The target is a DUF3846 domain-containing protein from Subtercola.

Target sequence: MTRITGILIDAYGVLSTVSIDGTTSNTRLSGMYEHIECSTVDVIGLEDGIDVWVDDEGLYMQEPNPTLTGMLRLTRPFQTHLSGAGLFLTTDDEGETLPLTPEQIATVIGWWQVASGVPAPTAA

Starting binder sequence: MMSEEQRRALDDRREIVAGLDPEDIIEALVSKATHYNRKVKSGEYSPLEAFRKLREALLEYAEENA

In silico complex, binder last:
Amino acid sequence: MTRITGILIDAYGVLSTVSIDGTTSNTRLSGMYEHIECSTVDVIGLEDGIDVWVDDEGLYMQEPNPTLTGMLRLTRPFQTHLSGAGLFLTTDDEGETLPLTPEQIATVIGWWQVASGVPAPTAA
Amino acid sequence: MMSEEQRRALDDRREIVAGLDPEDIIEALVSKATHYNRKVKSGEYSPLEAFRKLREALLEYAEENA
């Protein structure tokens, strides 16, 4: 069993640890669906090799997530907003999903600590 | 150029950190981040300073668990 540890920011901006079974693509996707609470995922690349996975249908199925949106906007220009939960993971050079490194963990928590309680960023 | 001693010290810290359980690191750092976030909200810390504090907390955690 290959465990992939990541950070989840739920729809209310609460940070938690998640561990998903990365043994196969099917177990990995099932774990993502379970934690994000969706049936289709999309991925957004951020800084330092960190990716955030979100509900691909979030704009019509989920409420805006101001904490998650603020976290992304700390790292890059982002004209729209994010909705629903976000699962932070990384990938290797071949595109395989990997657990966050310790440095990446500190980076994601750093984004979260700054974005939490900051007024919601303006959506496009 | 980085000296050989500086390079070795950096490598040693990376090795300690890489050997730690990610779930334990997350739990430790979230506790610290709650305190730093309050200081960012109050204006006592800039966002950059809060990031620096978290990186320091990671190294302190690694040294405590080495």

All structures and effects described here are computational predictions for the binding interface, not measurements.

Carrying Ile26Trp in the first round, the binder is predicted to interact with the target far more weakly than the starting design does. Ile26, in the binder's second helix, lies against target Ile7, Thr17 and Ile105, whereas the tryptophan variant cannot be placed with confidence. The indole ring is probably too bulky for this largely aliphatic patch. The starting sequence remains the working design.

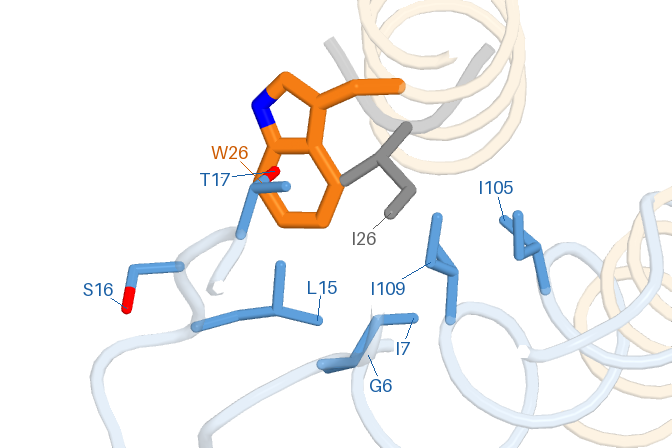
Ile26Trp laid onto the earlier pose near target Ile7, Thr17 and Ile105, with the old side chain gray, the new one orange and target residues blue. The close-ups each come from a single predicted structure, whose polar contacts are dashed; some don't hold up in repeat predictions, and the text doesn't count them.

Ala33Asp is predicted to be a large loss for binding. Further along the second helix, Ala33 meets target Trp112 and Gln113, and no reliable arrangement emerges with aspartate. The site may suit a small nonpolar group, and a carboxylate here would shed water with no evident positive partner.

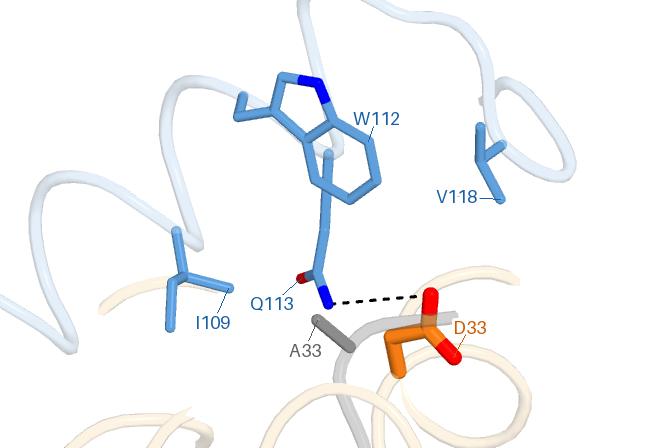
Ala33Asp beside target Ile109, Trp112 and Gln113.

With Phe51Trp, the binder's hold on the target is expected to loosen. Phe51 extends from the third helix over target Gly110 and Val114, but the variant's position is uncertain. Glycine leaves a shallow opening on a helix surface, which may fit a phenyl ring better than the wider indole.

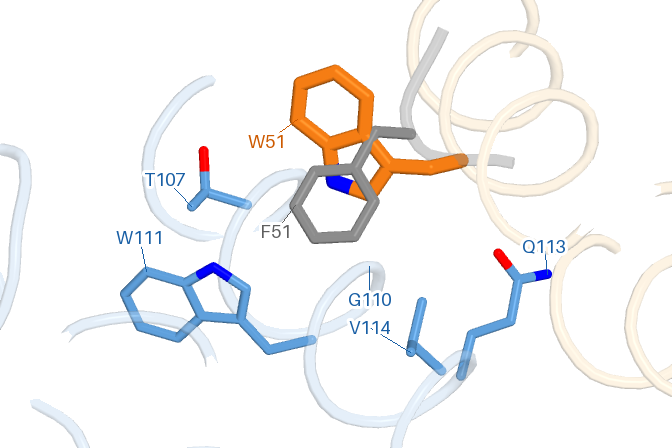
Phe51Trp near target Gly110, Gln113 and Val114.

With Glu23Gln in place, predicted engagement of the target is worse than for the working design. Glu23, early in the second helix, touches Thr17 on a target strand, and glutamine yields no dependable complex. The mutation removes a charge while nearly preserving shape, and the original contact does not explain why that matters.

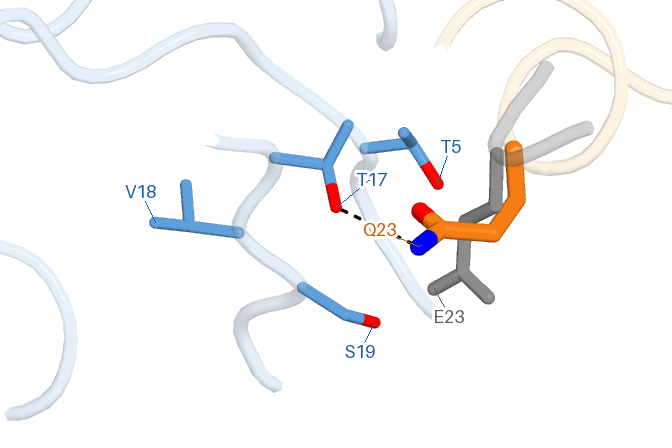
Glu23Gln beside target Thr5 and Thr17.

Carrying Pro22Ile, the binder forms a much weaker predicted interaction than the working design. Pro22 rests against target Thr5, while the isoleucine variant has no well-defined placement. Proline restricts the backbone and often suits the start of a helix, so the mutation may disturb the binder's own shape as well as this contact.

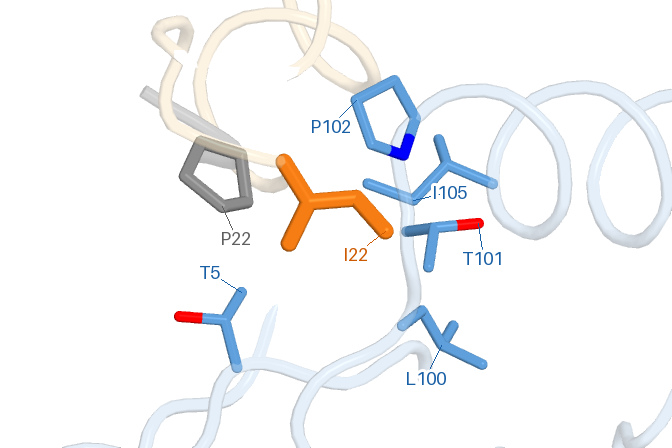
Pro22Ile laid onto the earlier pose near target Thr5, Pro102 and Ile105.

Ala33Leu is a large predicted loss for binding. Alanine's contacts with target Trp112 and Gln113 give way to an unresolved interface. Leucine is nonpolar yet fares poorly, as aspartate does, which points to limited room and not simply an intolerance of charge.

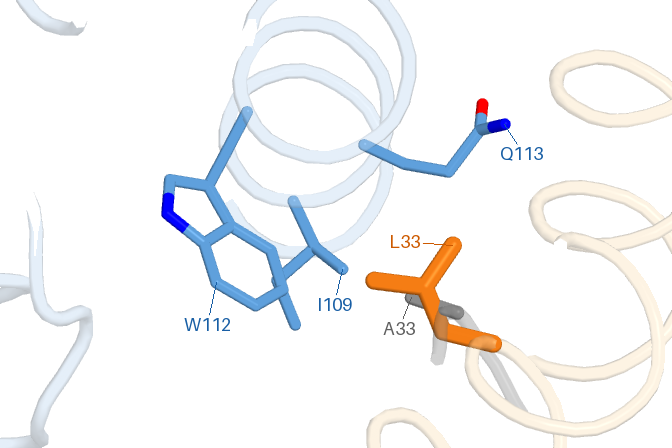
Ala33Leu beside target Ile109, Trp112 and Gln113.

When Phe51Ala is present, the modelled hold on the target loosens. The ring that covers target Gly110 and Val114 is removed, and the binder is no longer positioned reliably. Since tryptophan is also unfavorable, the site appears to want a side chain of about phenylalanine's size and shape.

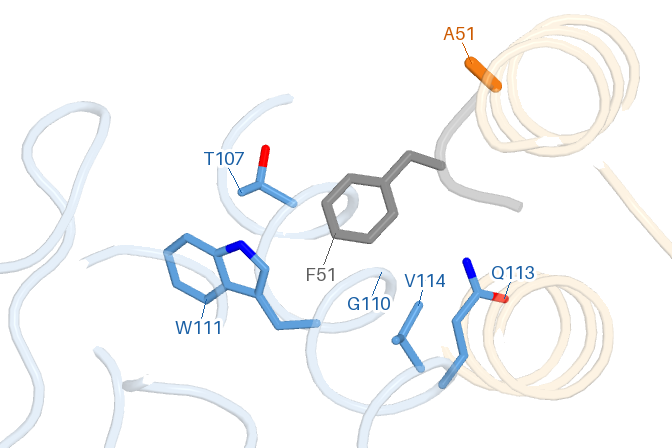
Phe51Ala laid onto the earlier pose near target Gly110 and Val114.

With Leu54Phe in place, the target is predicted to be engaged far better than by the working design. Leu54, in the third helix, touches target Ile109 and Gln113; phenylalanine keeps only the Ile109 contact, and the binder shifts. Its first helix gains contacts: Leu10 meets target Gly110, Arg13 hydrogen-bonds to Gln113, and Arg14 forms a salt bridge with Asp48. In the second helix, Pro22, Glu23 and Leu29 lose their contacts with target Thr5, Thr17 and Ala106, respectively. The ring probably helps by favoring this new orientation, and Leu54Phe enters the working design.

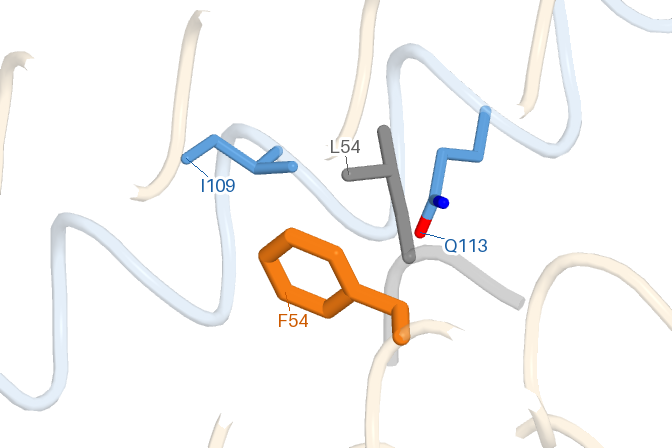
Leu54Phe near target Ile109 and Gln113, with the old binder laid onto the new pose.

Carrying Phe54Ala, the binder is computed to interact far more weakly than the new working design. The ring against target Ile109 is lost, and no trustworthy complex results. A methyl group presumably cannot fill the space between the helices of the two proteins.

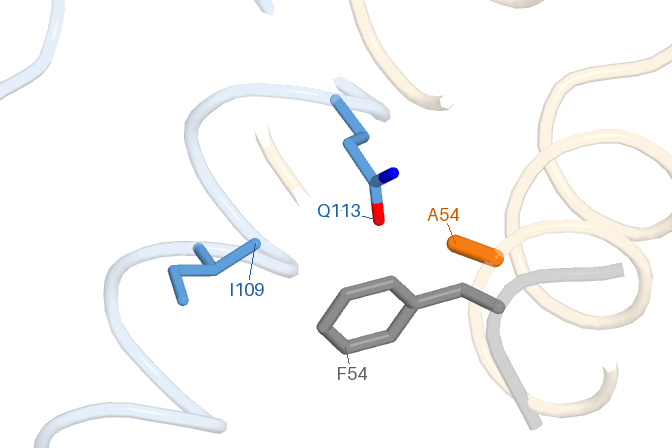
Phe54Ala beside target Ile109 and Gln113.

Ala33Tyr is a predicted loss for binding. In the working design Ala33 touches only target Trp112; tyrosine also reaches Gln113, and the binder moves. Binder Met2 gains a backbone hydrogen bond with target Leu74, and Arg14 and Leu29 reach Ala106. However, Arg14 leaves target Glu103, Val17 leaves Pro102, and Glu23 loses a hydrogen bond to Thr5. The ring seems to be accommodated only at the expense of contacts elsewhere.

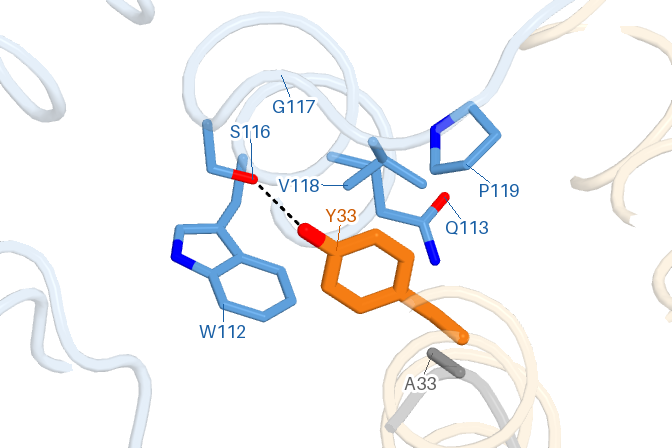
Ala33Tyr near target Trp112 and Gln113, with the old binder laid onto the new pose.

With Val17Arg, the binder's hold is expected to loosen sharply. Val17, late in the first helix, sits against target Pro102, and the arginine variant finds no convincing placement. A long, charged side chain is probably hard to fit into this close nonpolar contact, even with target Glu103 nearby.

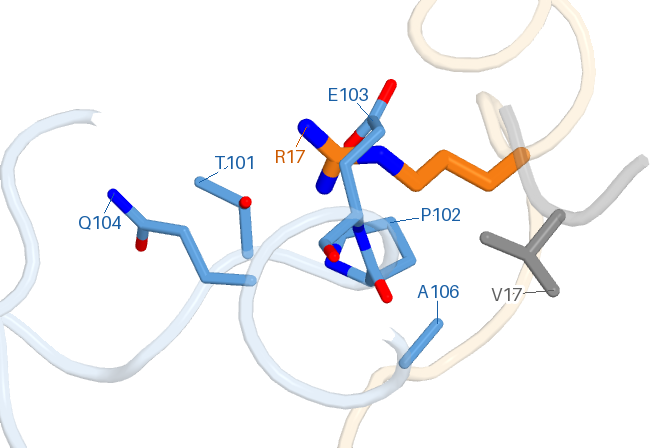
Val17Arg laid onto the earlier pose near target Pro102, Glu103 and Ala106.

With Ile25Lys in place, predicted engagement is far worse than for the working design. Ile25 contacts the same target Pro102 from the second helix, and lysine leaves the complex poorly defined. The proline ring offers hydrocarbon surface and nothing to offset a charge, which likely favors isoleucine.

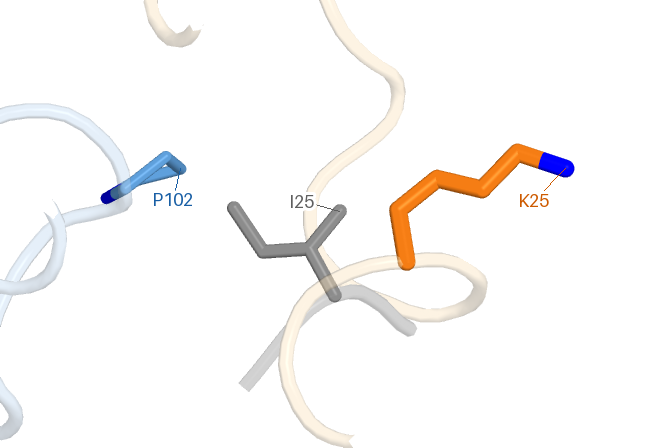
Ile25Lys beside target Pro102.

Carrying Arg14Leu, the binder forms a far weaker modelled interaction than the working design. Arg14, in the first helix, makes a salt bridge with target Asp48, touches Glu103 and hydrogen-bonds to Thr107. The leucine variant cannot be confidently located, plausibly because leucine has neither the charge nor the hydrogen-bond donors that this acidic, polar patch calls for.

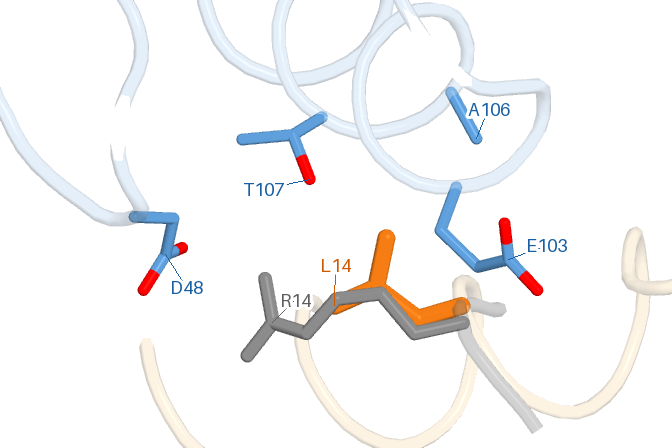
Arg14Leu among target Asp48, Glu103 and Thr107.

Val17Ala is a predicted gain for binding. Alanine retains valine's contact with target Pro102, and binder Met1 gains a backbone-to-backbone hydrogen bond with target Arg73. Binder Glu23 fits less closely against target Thr5, Asn37 loses a hydrogen bond to Ser116, and Val40 leaves Pro119. These exchanges do not clearly explain the gain. Taken with the arginine result, it suggests that a small side chain fits best here, and alanine also favors helix formation more than valine does. Val17Ala joins Leu54Phe in the working design.

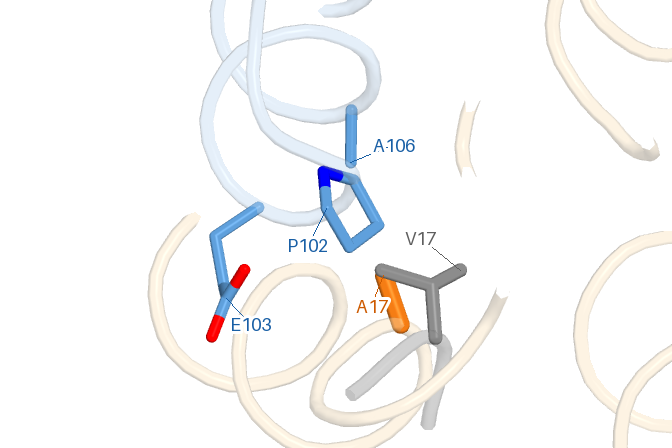
Val17Ala beside target Pro102, Glu103 and Ala106.

When Met2Leu is present, the predicted hold on the target stays about the same. Met2, in the binder's N-terminal loop, touches target Leu74 and shares a backbone hydrogen bond with it. Leucine keeps both interactions and reaches Val114, while binder Met1 meets target Thr75. Either hydrophobic side chain seems adequate, perhaps because the hydrogen bond needs only main-chain atoms. The working design keeps Met2.

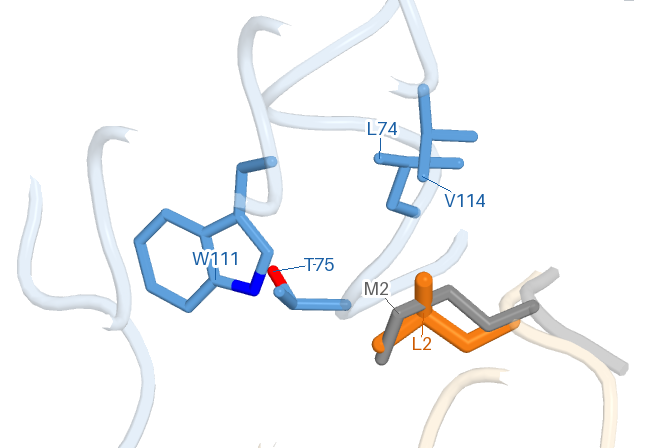
Met2Leu near target Leu74, Thr75 and Val114.

With Arg13Met in place, the target is predicted to be engaged less well than by the working design. Arg13, in the first helix, hydrogen-bonds to target Gln113, whereas methionine only grazes Ala106. Binder Leu10 moves from target Gly110 to Thr107, Met2 reaches Val114, and Met1 loses its bond to Arg73. Methionine offers length but no side-chain donor, so the missing hydrogen bond to Gln113 is a likely cause.

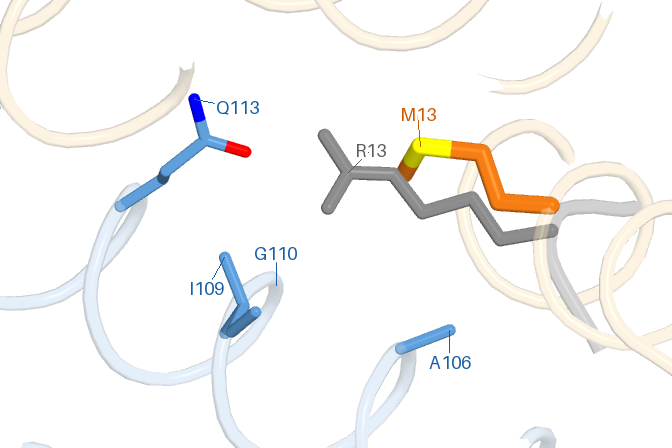
Arg13Met near target Ala106, Gly110 and Gln113.

Carrying the reversion Phe54Leu, the binder is predicted to interact much more weakly than the working design. Leucine still touches target Ile109, but the binder shifts. Arg14 gains a salt bridge with target Glu103, Pro22 returns to Thr5, and Ile26 reaches Ile109. Meanwhile Met1, Met2 and Leu10 lose their contacts with target Arg73, Leu74 and Gly110, respectively. This supports the inference that the ring sets the binder's orientation, and shows that Phe54 still matters alongside Ala17.

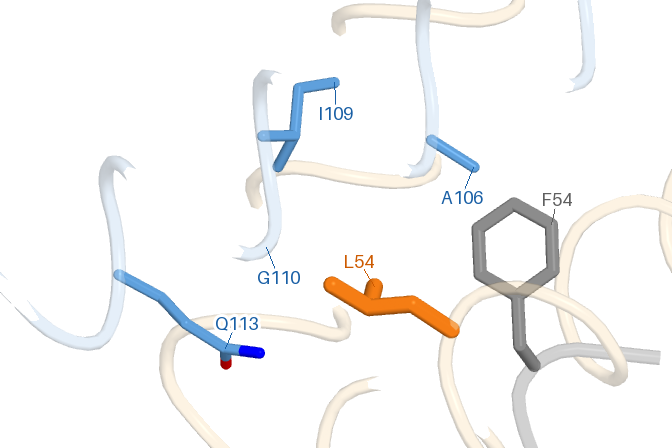
Phe54Leu near target Ile109 and Gln113, with the old binder laid onto the new pose.

Ala33Ile is predicted to be a large loss for binding. Alanine lies against target Trp112, and isoleucine gives no credible complex. Branching close to the backbone probably crowds the site, consistent with every larger residue tried here faring worse than alanine.

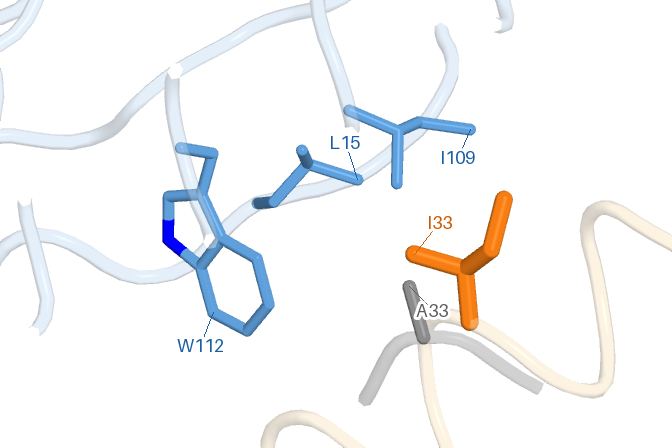
Ala33Ile near target Leu15, Ile109 and Trp112.

The best design overall carries Val17Ala and Leu54Phe. It is predicted to bind far better than the starting design, and its interface is modelled with confidence.

Final binder sequence: MMSEEQRRALDDRREIAAGLDPEDIIEALVSKATHYNRKVKSGEYSPLEAFRKFREALLEYAEENA

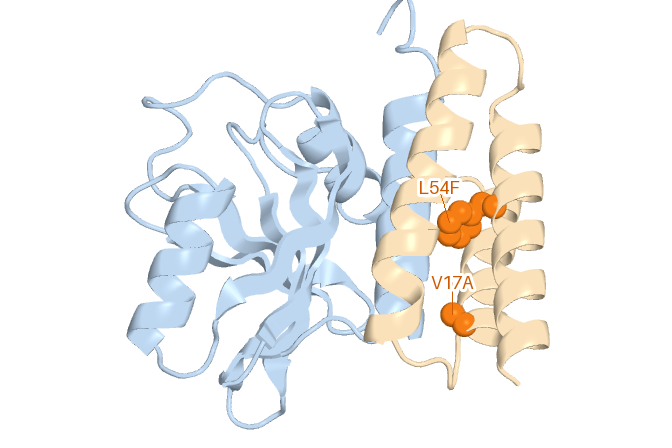
The final complex, with the target pale blue, the binder pale orange, and the side chains of binder Ala17 and Phe54 as orange spheres.

The predictions favor a binder that covers the target helix running from Pro102 to Val114, along with the neighboring strands, using nonpolar side chains of closely matched size. Binder position 54 prefers phenylalanine against target Ile109, with leucine and alanine far behind. Ile26 bridges target Ile105 and the strand residues Thr5, Gly6, Ile7 and Thr17. Around target Pro102, the preferred binder residues are a small Ala17, a hydrophobic Ile25 and a rigid Pro22, and position 33 is best left as alanine against target Trp112. Phe51, which ends up against target Gln113, and Glu23, which hydrogen-bonds to Thr5, are also preferred, although both were varied only before the binder shifted.

Long polar side chains are favored where the target offers partners: binder Arg14 at Asp48 and Thr107, and Arg13 at Gln113. The binder's N-terminus adds backbone hydrogen bonds to target Arg73 and Leu74, with methionine or leucine about equally suitable at position 2. The predictions argue against charged residues at positions 17 and 25, added bulk at 26 or 33, resizing the ring at 51, and nonpolar replacements for Arg13 or Arg14.